Reading the interface between a nanobody and a FAS1-like dehydratase domain

Our starting design is a nanobody that sits against a mostly helical face of a FAS1-like dehydratase domain-containing protein from a Dehalococcoidia bacterium. All structures and binding effects here are model predictions, not experimental findings.

Target: MSEKPIISDEFKDKTGVALELGVYEIEKGMLQKFARAIDDPNPLWETIAPPIFIVTIGGEQFGEKLITPMFQDGLLHGSTELEFFQPVRPGDKITVTGKIASIRERSRMAFVTFEISYTNQKHELVARCQQTMIAYHTEKAKND

Starting nanobody: EVQLVESGGGLVQAGGSLRLSCVASGINLSFGVLAWYRQPPGNERDWVATIVMFFKYYADSVKGRFTVSRDNAKNTLYLQMNSLEPEDTATYYCWDYNHDIWGQGTLVTVSS

Folding the sequences together gives this model.
Amino acid sequence: MSEKPIISDEFKDKTGVALELGVYEIEKGMLQKFARAIDDPNPLWETIAPPIFIVTIGGEQFGEKLITPMFQDGLLHGSTELEFFQPVRPGDKITVTGKIASIRERSRMAFVTFEISYTNQKHELVARCQQTMIAYHTEKAKND
Amino acid sequence: EVQLVESGGGLVQAGGSLRLSCVASGINLSFGVLAWYRQPPGNERDWVATIVMFFKYYADSVKGRFTVSRDNAKNTLYLQMNSLEPEDTATYYCWDYNHDIWGQGTLVTVSS
């Protein structure tokens, strides 16, 4: 009897295929709210976003469209890498794109790396995030 | 429907510990900006802690005593409160930045 695969073949077939997660218009009020939420009153944040602000957009869609459908059992966060290339300002329209960059299965685990790209209205890359997740079958799944 | 529900509040003696939970439904907390605020009796709501992905920010009054964390599998935000003092007495609220929604709060009373 063959074991249930950790990552289904439909997701392996989608490796490298970019999925648009949403388009977000950046407003001054968003930046002010974010600055207050992290208690950083730097007046510069009225004209440009703190770099980490970019992670506040598109994450729900990433979770719903890529994470939740793929992982039905044990899941651990492996690593996160963030790169920032250009500032984000009020009035920018940011397109958030996600893809499965790689899937590596070994033993009873699968290492899935996602790439999330943030692109402005001029088609310039403003940020990139890579997240590696580790999927595995829990003890309950083995007993079935 | 989007909801945040806090729990874990109660009466505790000074020097004690509590862990608050904030369970989300209708939204995914995994990639959001999440925060704890508190409202002492008769006062305005004060910021306590914020988590952005893996970065954690704390008010000076709670640094070293409180820890914010998130369990993505349970869609739950936590606040571990250690070395509690009577001035920590307040109703504690969780807040989701992206949707600008608040929970109903959980009361923490710290007796001397």

Numbering runs sequentially along each chain, without an antibody scheme. The binder's CDR1 lies along the target helix carrying Phe62 and Ile67. CDR2 reaches from target Phe34 to the strand residues His77 and Thr80, while CDR3 covers target Lys33, Ala37 and Thr56. Below, edited positions belong to the binder and the residues they touch to the target. Each mutant is built on the incumbent, the best design so far.

We begin with phenylalanine 31 to asparagine, phenylalanine 55 to isoleucine and tyrosine 57 to phenylalanine. Phe31 lies against Gly59, Phe62, Gly63 and Ile67, Phe55 against Ile52, and Tyr57 against Ile38. This mutant is predicted to perform better and becomes the incumbent, carrying all three edits forward. Asn31 keeps Phe62 and hydrogen-bonds to Gln131, while Ile55 and Phe57 keep their predecessors' nonpolar partners. The new bond may help, but no edit is tested alone.

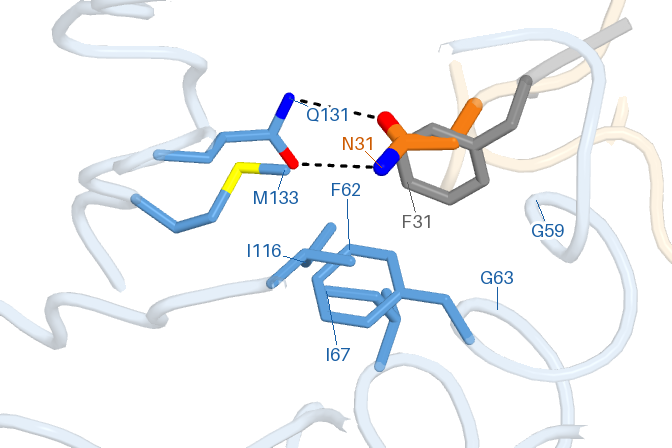
Phenylalanine 31 to asparagine near target Phe62 and Gln131, with the old side chain gray, the new one orange and target residues blue. Only one of the repeated predictions is pictured each time, with dashes for its possible hydrogen bonds; the text goes by what most predictions agree on, which may be fewer bonds.

Next come isoleucine 27 to threonine, phenylalanine 54 to leucine and tyrosine 97 to leucine. Ile27 grazes Glu60, Phe54 rests on His77, and Tyr97 covers Lys33, Phe34, Ala37 and Thr56. We'd expect binding to be much weaker than the incumbent's. No reliable pose emerges, so we can only suspect that removing two rings costs too much packing.

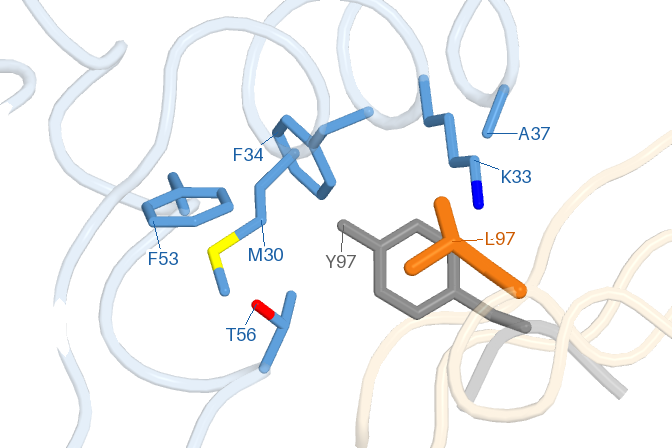
Tyrosine 97 to leucine beside target Lys33, Phe34, Ala37 and Thr56.

Consider serine 30 to asparagine, threonine 50 to leucine and isoleucine 55 to valine. Ser30 brushes Gly59, Gly63 and Ile67, Thr50 hydrogen-bonds to the Ala37 backbone, and Ile55 meets Ile52. Following these edits, the binder is predicted to bind far more weakly. Asn30 finds no steady partner, Leu50 touches Ile38 but has no hydroxyl for the bond, and Val55 only skims Leu82. Binder Val52 also slips from target Phe34 to Val55, suggesting that CDR2 is unseated.

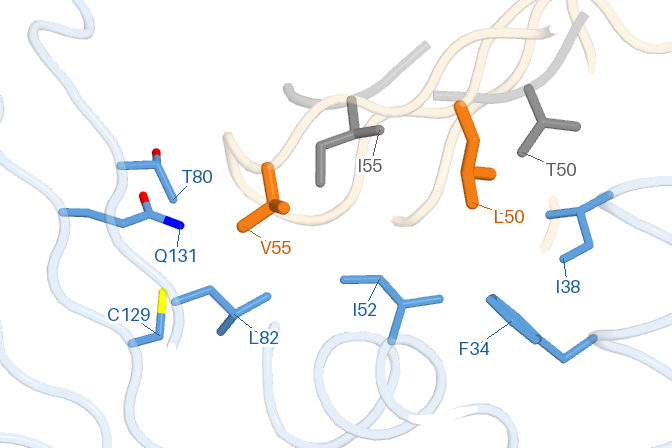
Threonine 50 to leucine and isoleucine 55 to valine near target Ile38, Ile52 and Leu82.

Now take asparagine 31 to aspartate and aspartate 100 to arginine. Asn31 touches Phe62 and bonds to Gln131, while Asp100 just reaches Lys33. The modelled complex binds much less tightly than the incumbent's, and its pose is uncertain. Charge may explain this: aspartate loses the amide's hydrogen-bond donor, and arginine brings a positive group toward a lysine.

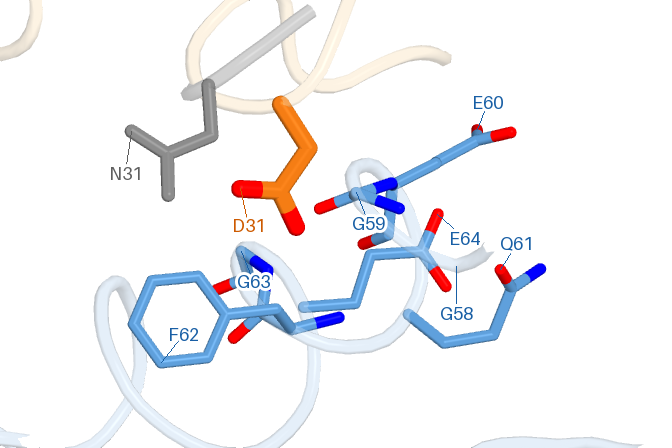
Asparagine 31 to aspartate, laid onto the earlier design's pose, near target Gly59, Glu60 and Phe62.

Another mutant combines valine 52 to isoleucine, phenylalanine 54 to leucine and tyrosine 97 to leucine. Val52 touches Phe34 and Ile52, Phe54 touches His77, and Tyr97 spans Lys33, Phe34, Ala37 and Thr56. Its predicted performance is far below the incumbent's. Binder Ile52 keeps only Phe34, and Leu54 reaches His77 and Ser79. Leu97 retains just Lys33, without the former backbone hydrogen bond, so leucine probably cannot cover what the ring does.

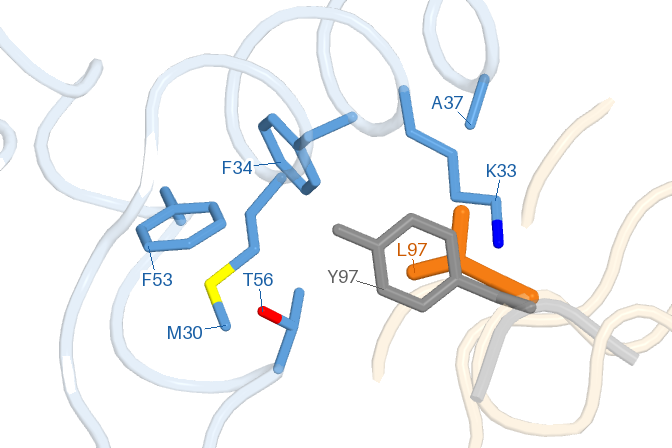
Tyrosine 97 to leucine among target Met30, Lys33, Phe34 and Thr56.

We turn to valine 52 to leucine, tyrosine 97 to histidine and aspartate 100 to glutamate. Val52 meets Phe34 and Ile52, Tyr97 fills the patch around Ala37, and Asp100 grazes Lys33. Expected binding is much weaker. There is no dependable pose to inspect, though histidine's smaller, more polar ring may suit that patch poorly.

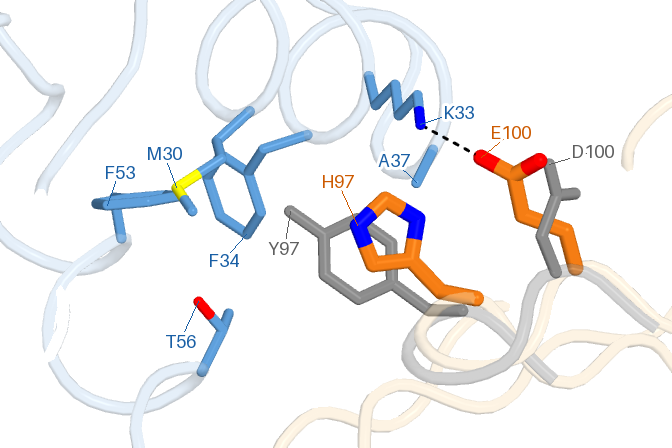
Tyrosine 97 to histidine and aspartate 100 to glutamate near target Lys33, Phe34 and Ala37.

Next are isoleucine 27 to asparagine, asparagine 31 to tyrosine and methionine 53 to alanine. Ile27 skims Glu60, Asn31 meets Phe62 and Gln131, and Met53 lies on Val55 and Cys129. This binder is predicted to hold the target far more weakly. Tyr31 contacts Gly59, Phe62 and Gln131 without the hydrogen bond, and neither Asn27 nor Ala53 keeps a steady contact. Alanine likely leaves methionine's nonpolar space empty.

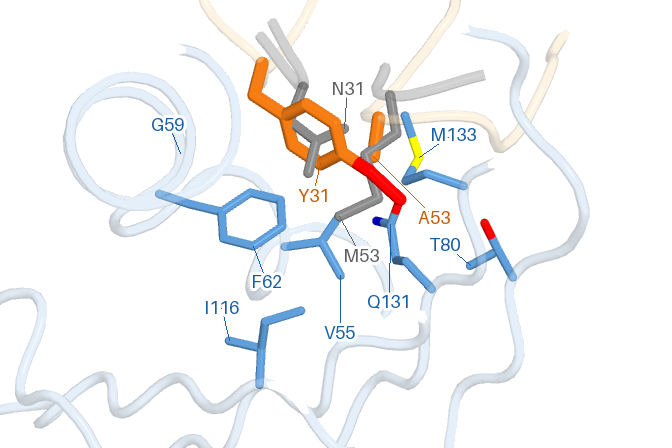
Asparagine 31 to tyrosine and methionine 53 to alanine near target Val55, Phe62 and Gln131.

Now consider serine 30 to tyrosine and tyrosine 97 to phenylalanine. Ser30 hardly reaches Gly59, Gly63 and Ile67, while Tyr97 covers Lys33, Phe34, Ala37 and Thr56. The modelled complex binds more tightly, and both edits pass into the new incumbent. Tyr30 lies against Phe62, Gly63, Ile67 and Met133 and hydrogen-bonds to Gln131. Phe97 keeps the old contacts, and binder Asn98 regains a bond to the Thr56 backbone. Filling the nonpolar surface beside position 30 is a plausible cause, though the edits are not separated.

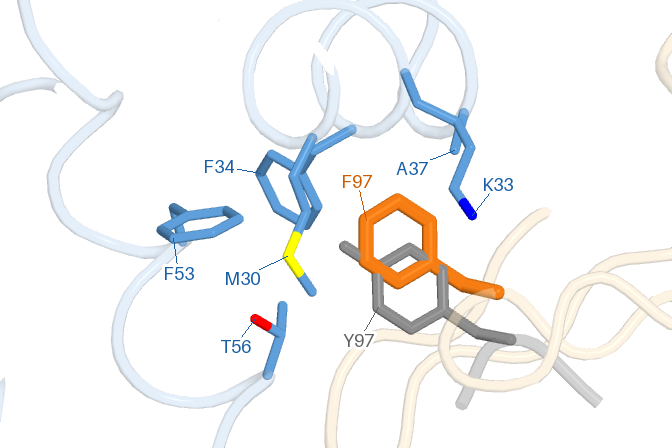
Tyrosine 97 to phenylalanine beside target Lys33, Phe34, Ala37 and Thr56.

Take valine 52 to phenylalanine and phenylalanine 54 to asparagine, whose original residues touch Phe34 and His77 respectively. The mutant is predicted to perform far worse. Phe52 spreads over Phe34, Ile52, Val55 and Thr56, but Asn54 has no stable partner. Binder Met53, Ile55 and Trp95 lose target Cys129, Ile52 and Lys33 respectively. New contacts elsewhere, including a salt bridge from binder Asp100 to Lys33, do not compensate. The added bulk may displace its neighbours.

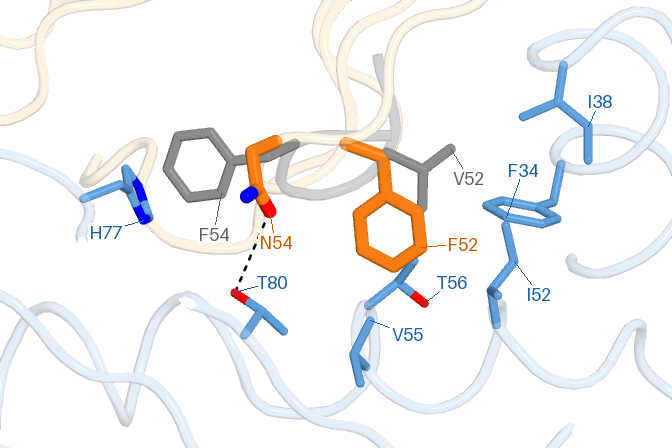
Valine 52 to phenylalanine and phenylalanine 54 to asparagine near target Phe34, Val55 and His77.

Next we have asparagine 31 to glutamine and valine 52 to lysine. Asn31 bonds to Gln131, and Val52 sits on Phe34. We'd expect much weaker binding, and the model settles on no clear pose. Lysine would put a charge in nonpolar surroundings, and glutamine may be too long for the existing bond.

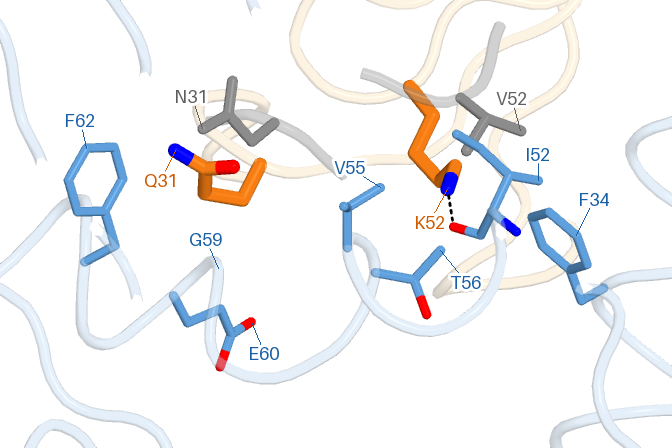
Asparagine 31 to glutamine and valine 52 to lysine near target Phe34, Val55 and Phe62.

Another combination is asparagine 31 to tyrosine, valine 52 to tryptophan and phenylalanine 97 to glutamate. Asn31 pairs with Gln131, while Val52 and Phe97 share Phe34. Predicted binding falls sharply after these edits. With no trustworthy pose, crowding by tryptophan and burial of glutamate's charge remain conjectures.

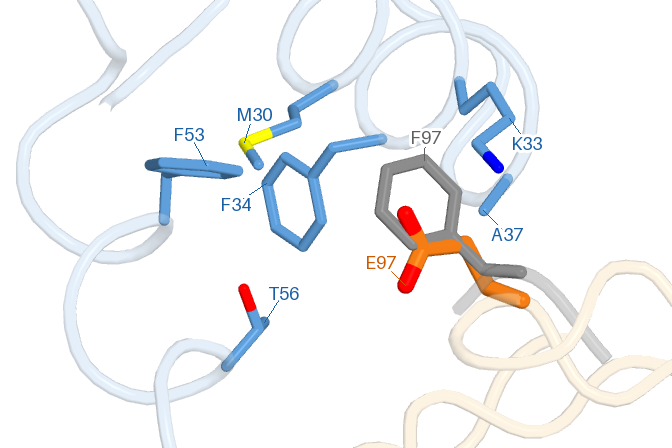
Phenylalanine 97 to glutamate near target Lys33, Phe34 and Ala37.

Consider threonine 50 to isoleucine, phenylalanine 54 to leucine and histidine 99 to phenylalanine. Thr50 bonds to the Ala37 backbone, Phe54 rests on His77, and His99 bonds to Glu60. The complex is computed to bind far less tightly, with no convincing pose. Neither Ile50 nor Phe99 has a side chain that can hydrogen-bond, which may account for the loss.

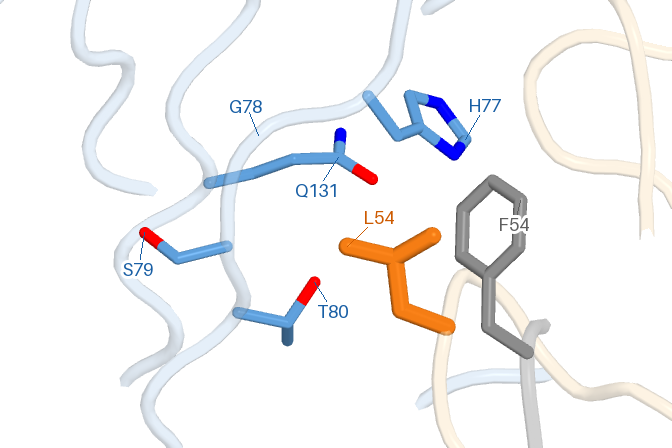
Phenylalanine 54 to leucine near target His77, Ser79 and Thr80.

We move to isoleucine 27 to valine, asparagine 31 to aspartate and aspartate 100 to leucine. Ile27 and Asp100 lightly touch Glu60 and Lys33 respectively, and Asn31 bonds to Gln131. Predicted performance is far worse, and the pose is unresolved. Aspartate 31 recurs in a large loss, perhaps because its charge lies near target Glu60.

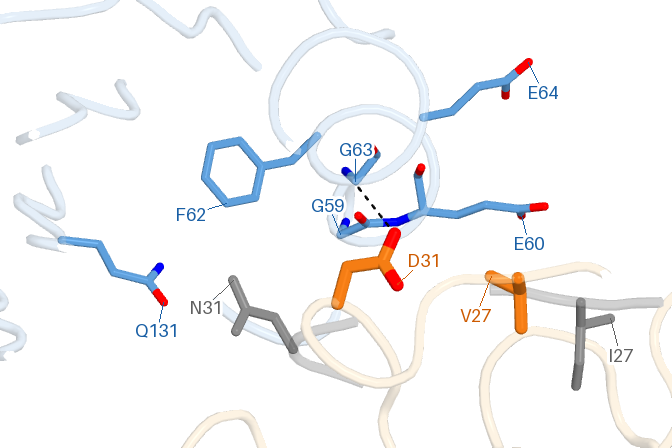
Asparagine 31 to aspartate and isoleucine 27 to valine near target Glu60, Phe62 and Gln131.

Now come methionine 53 to tryptophan, phenylalanine 57 to tyrosine and phenylalanine 97 to leucine. Met53 touches Val55 and Cys129, Phe57 touches Ile38, and Phe97 covers Lys33, Phe34, Ala37 and Thr56. We'd expect binding to be far weaker. Trp53 adds Thr80 and Gln131, Tyr57 keeps Ile38, and binder Asp100 forms a salt bridge with Lys33. Leu97, however, loses Ala37, Thr56 and the backbone bond to Lys33, which probably outweighs those gains.

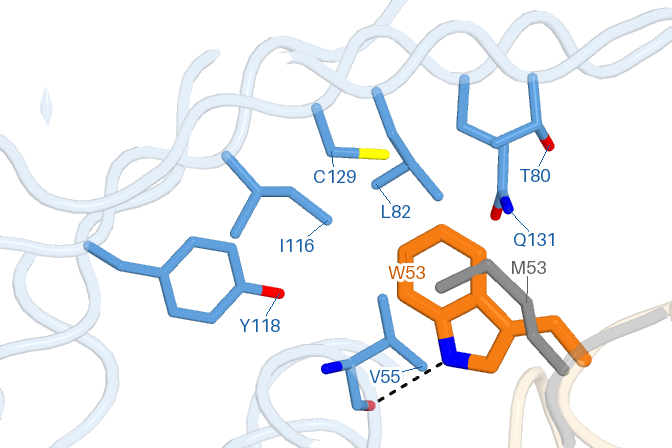
Methionine 53 to tryptophan among target Val55, Thr80, Cys129 and Gln131.

Take isoleucine 27 to valine and tyrosine 30 to phenylalanine. Ile27 grazes Glu60, while Tyr30 lies on Phe62, Gly63, Ile67 and Met133 and bonds to Gln131. This binder is predicted to bind about as strongly as before, and the incumbent stays. Val27 still grazes Glu60, and Phe30 keeps the packing without the bond. The ring therefore seems more important than its hydroxyl, although a new bond from binder Asn28 to target Thr68 may compensate.

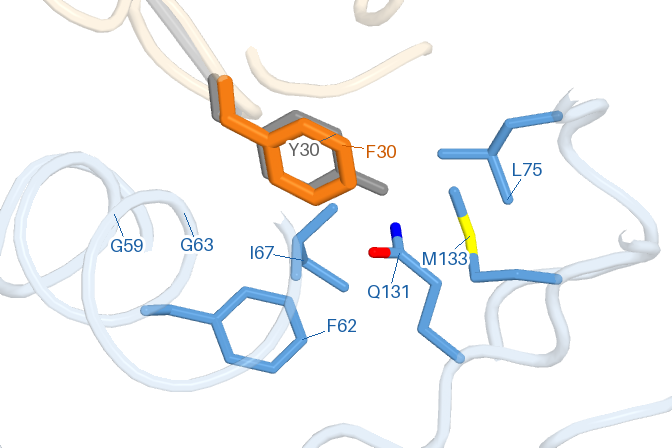
Tyrosine 30 to phenylalanine beside target Phe62, Ile67, Gln131 and Met133.

Consider methionine 53 to tyrosine and phenylalanine 97 to asparagine. Met53 meets Val55 and Cys129, and Phe97 spans Lys33, Phe34, Ala37 and Thr56. The modelled complex binds much less tightly. Tyr53 adds Thr80, but Asn97 holds only Lys33, and binder Asn98 loses its bond to Thr56. Again, removing the ring appears to loosen CDR3.

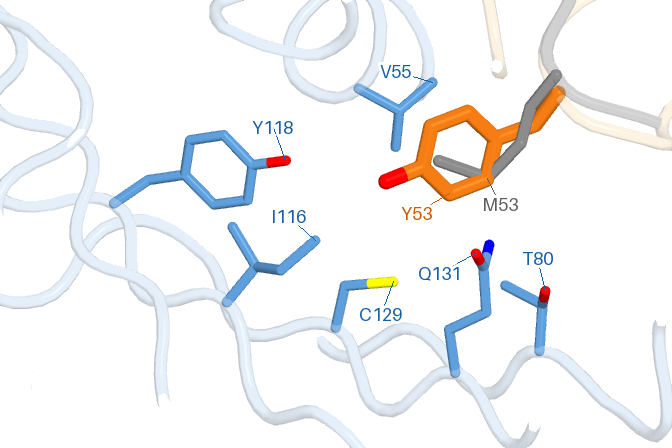
Methionine 53 to tyrosine among target Val55, Thr80 and Cys129.

The best design overall carries Tyr30, Asn31, Ile55, Phe57 and Phe97. It is predicted to bind far better than the start, with a confidently modelled interface.

Final nanobody: EVQLVESGGGLVQAGGSLRLSCVASGINLYNGVLAWYRQPPGNERDWVATIVMFIKFYADSVKGRFTVSRDNAKNTLYLQMNSLEPEDTATYYCWDFNHDIWGQGTLVTVSS

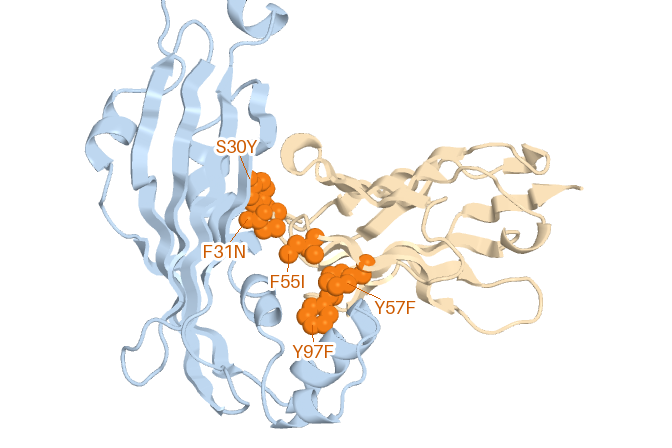
The final complex, with the target pale blue, the binder pale orange and side chains that differ from the start as orange spheres.

For this target, the predictions favor phenylalanine or tyrosine at binder position 97, over target Phe34 and Ala37, and at 30, against target Phe62 and Ile67. They favor a neutral asparagine at 31 for target Gln131. In CDR2 they favor a small valine at 52, a flexible methionine at 53, phenylalanine at 54, and nonpolar residues at 55 and 57. Binder Thr50, Asn98 and His99 supply hydrogen bonds, while Trp47 and Trp95, never edited, flank target Ala37.

The predicted losses argue against non-aromatic or more polar replacements at 97, bulk or charge at 52, aspartate at 31, and nonpolar residues at 50. Because edits always come in groups, these preferences are inferences, best supported where a pattern repeats, as at position 97.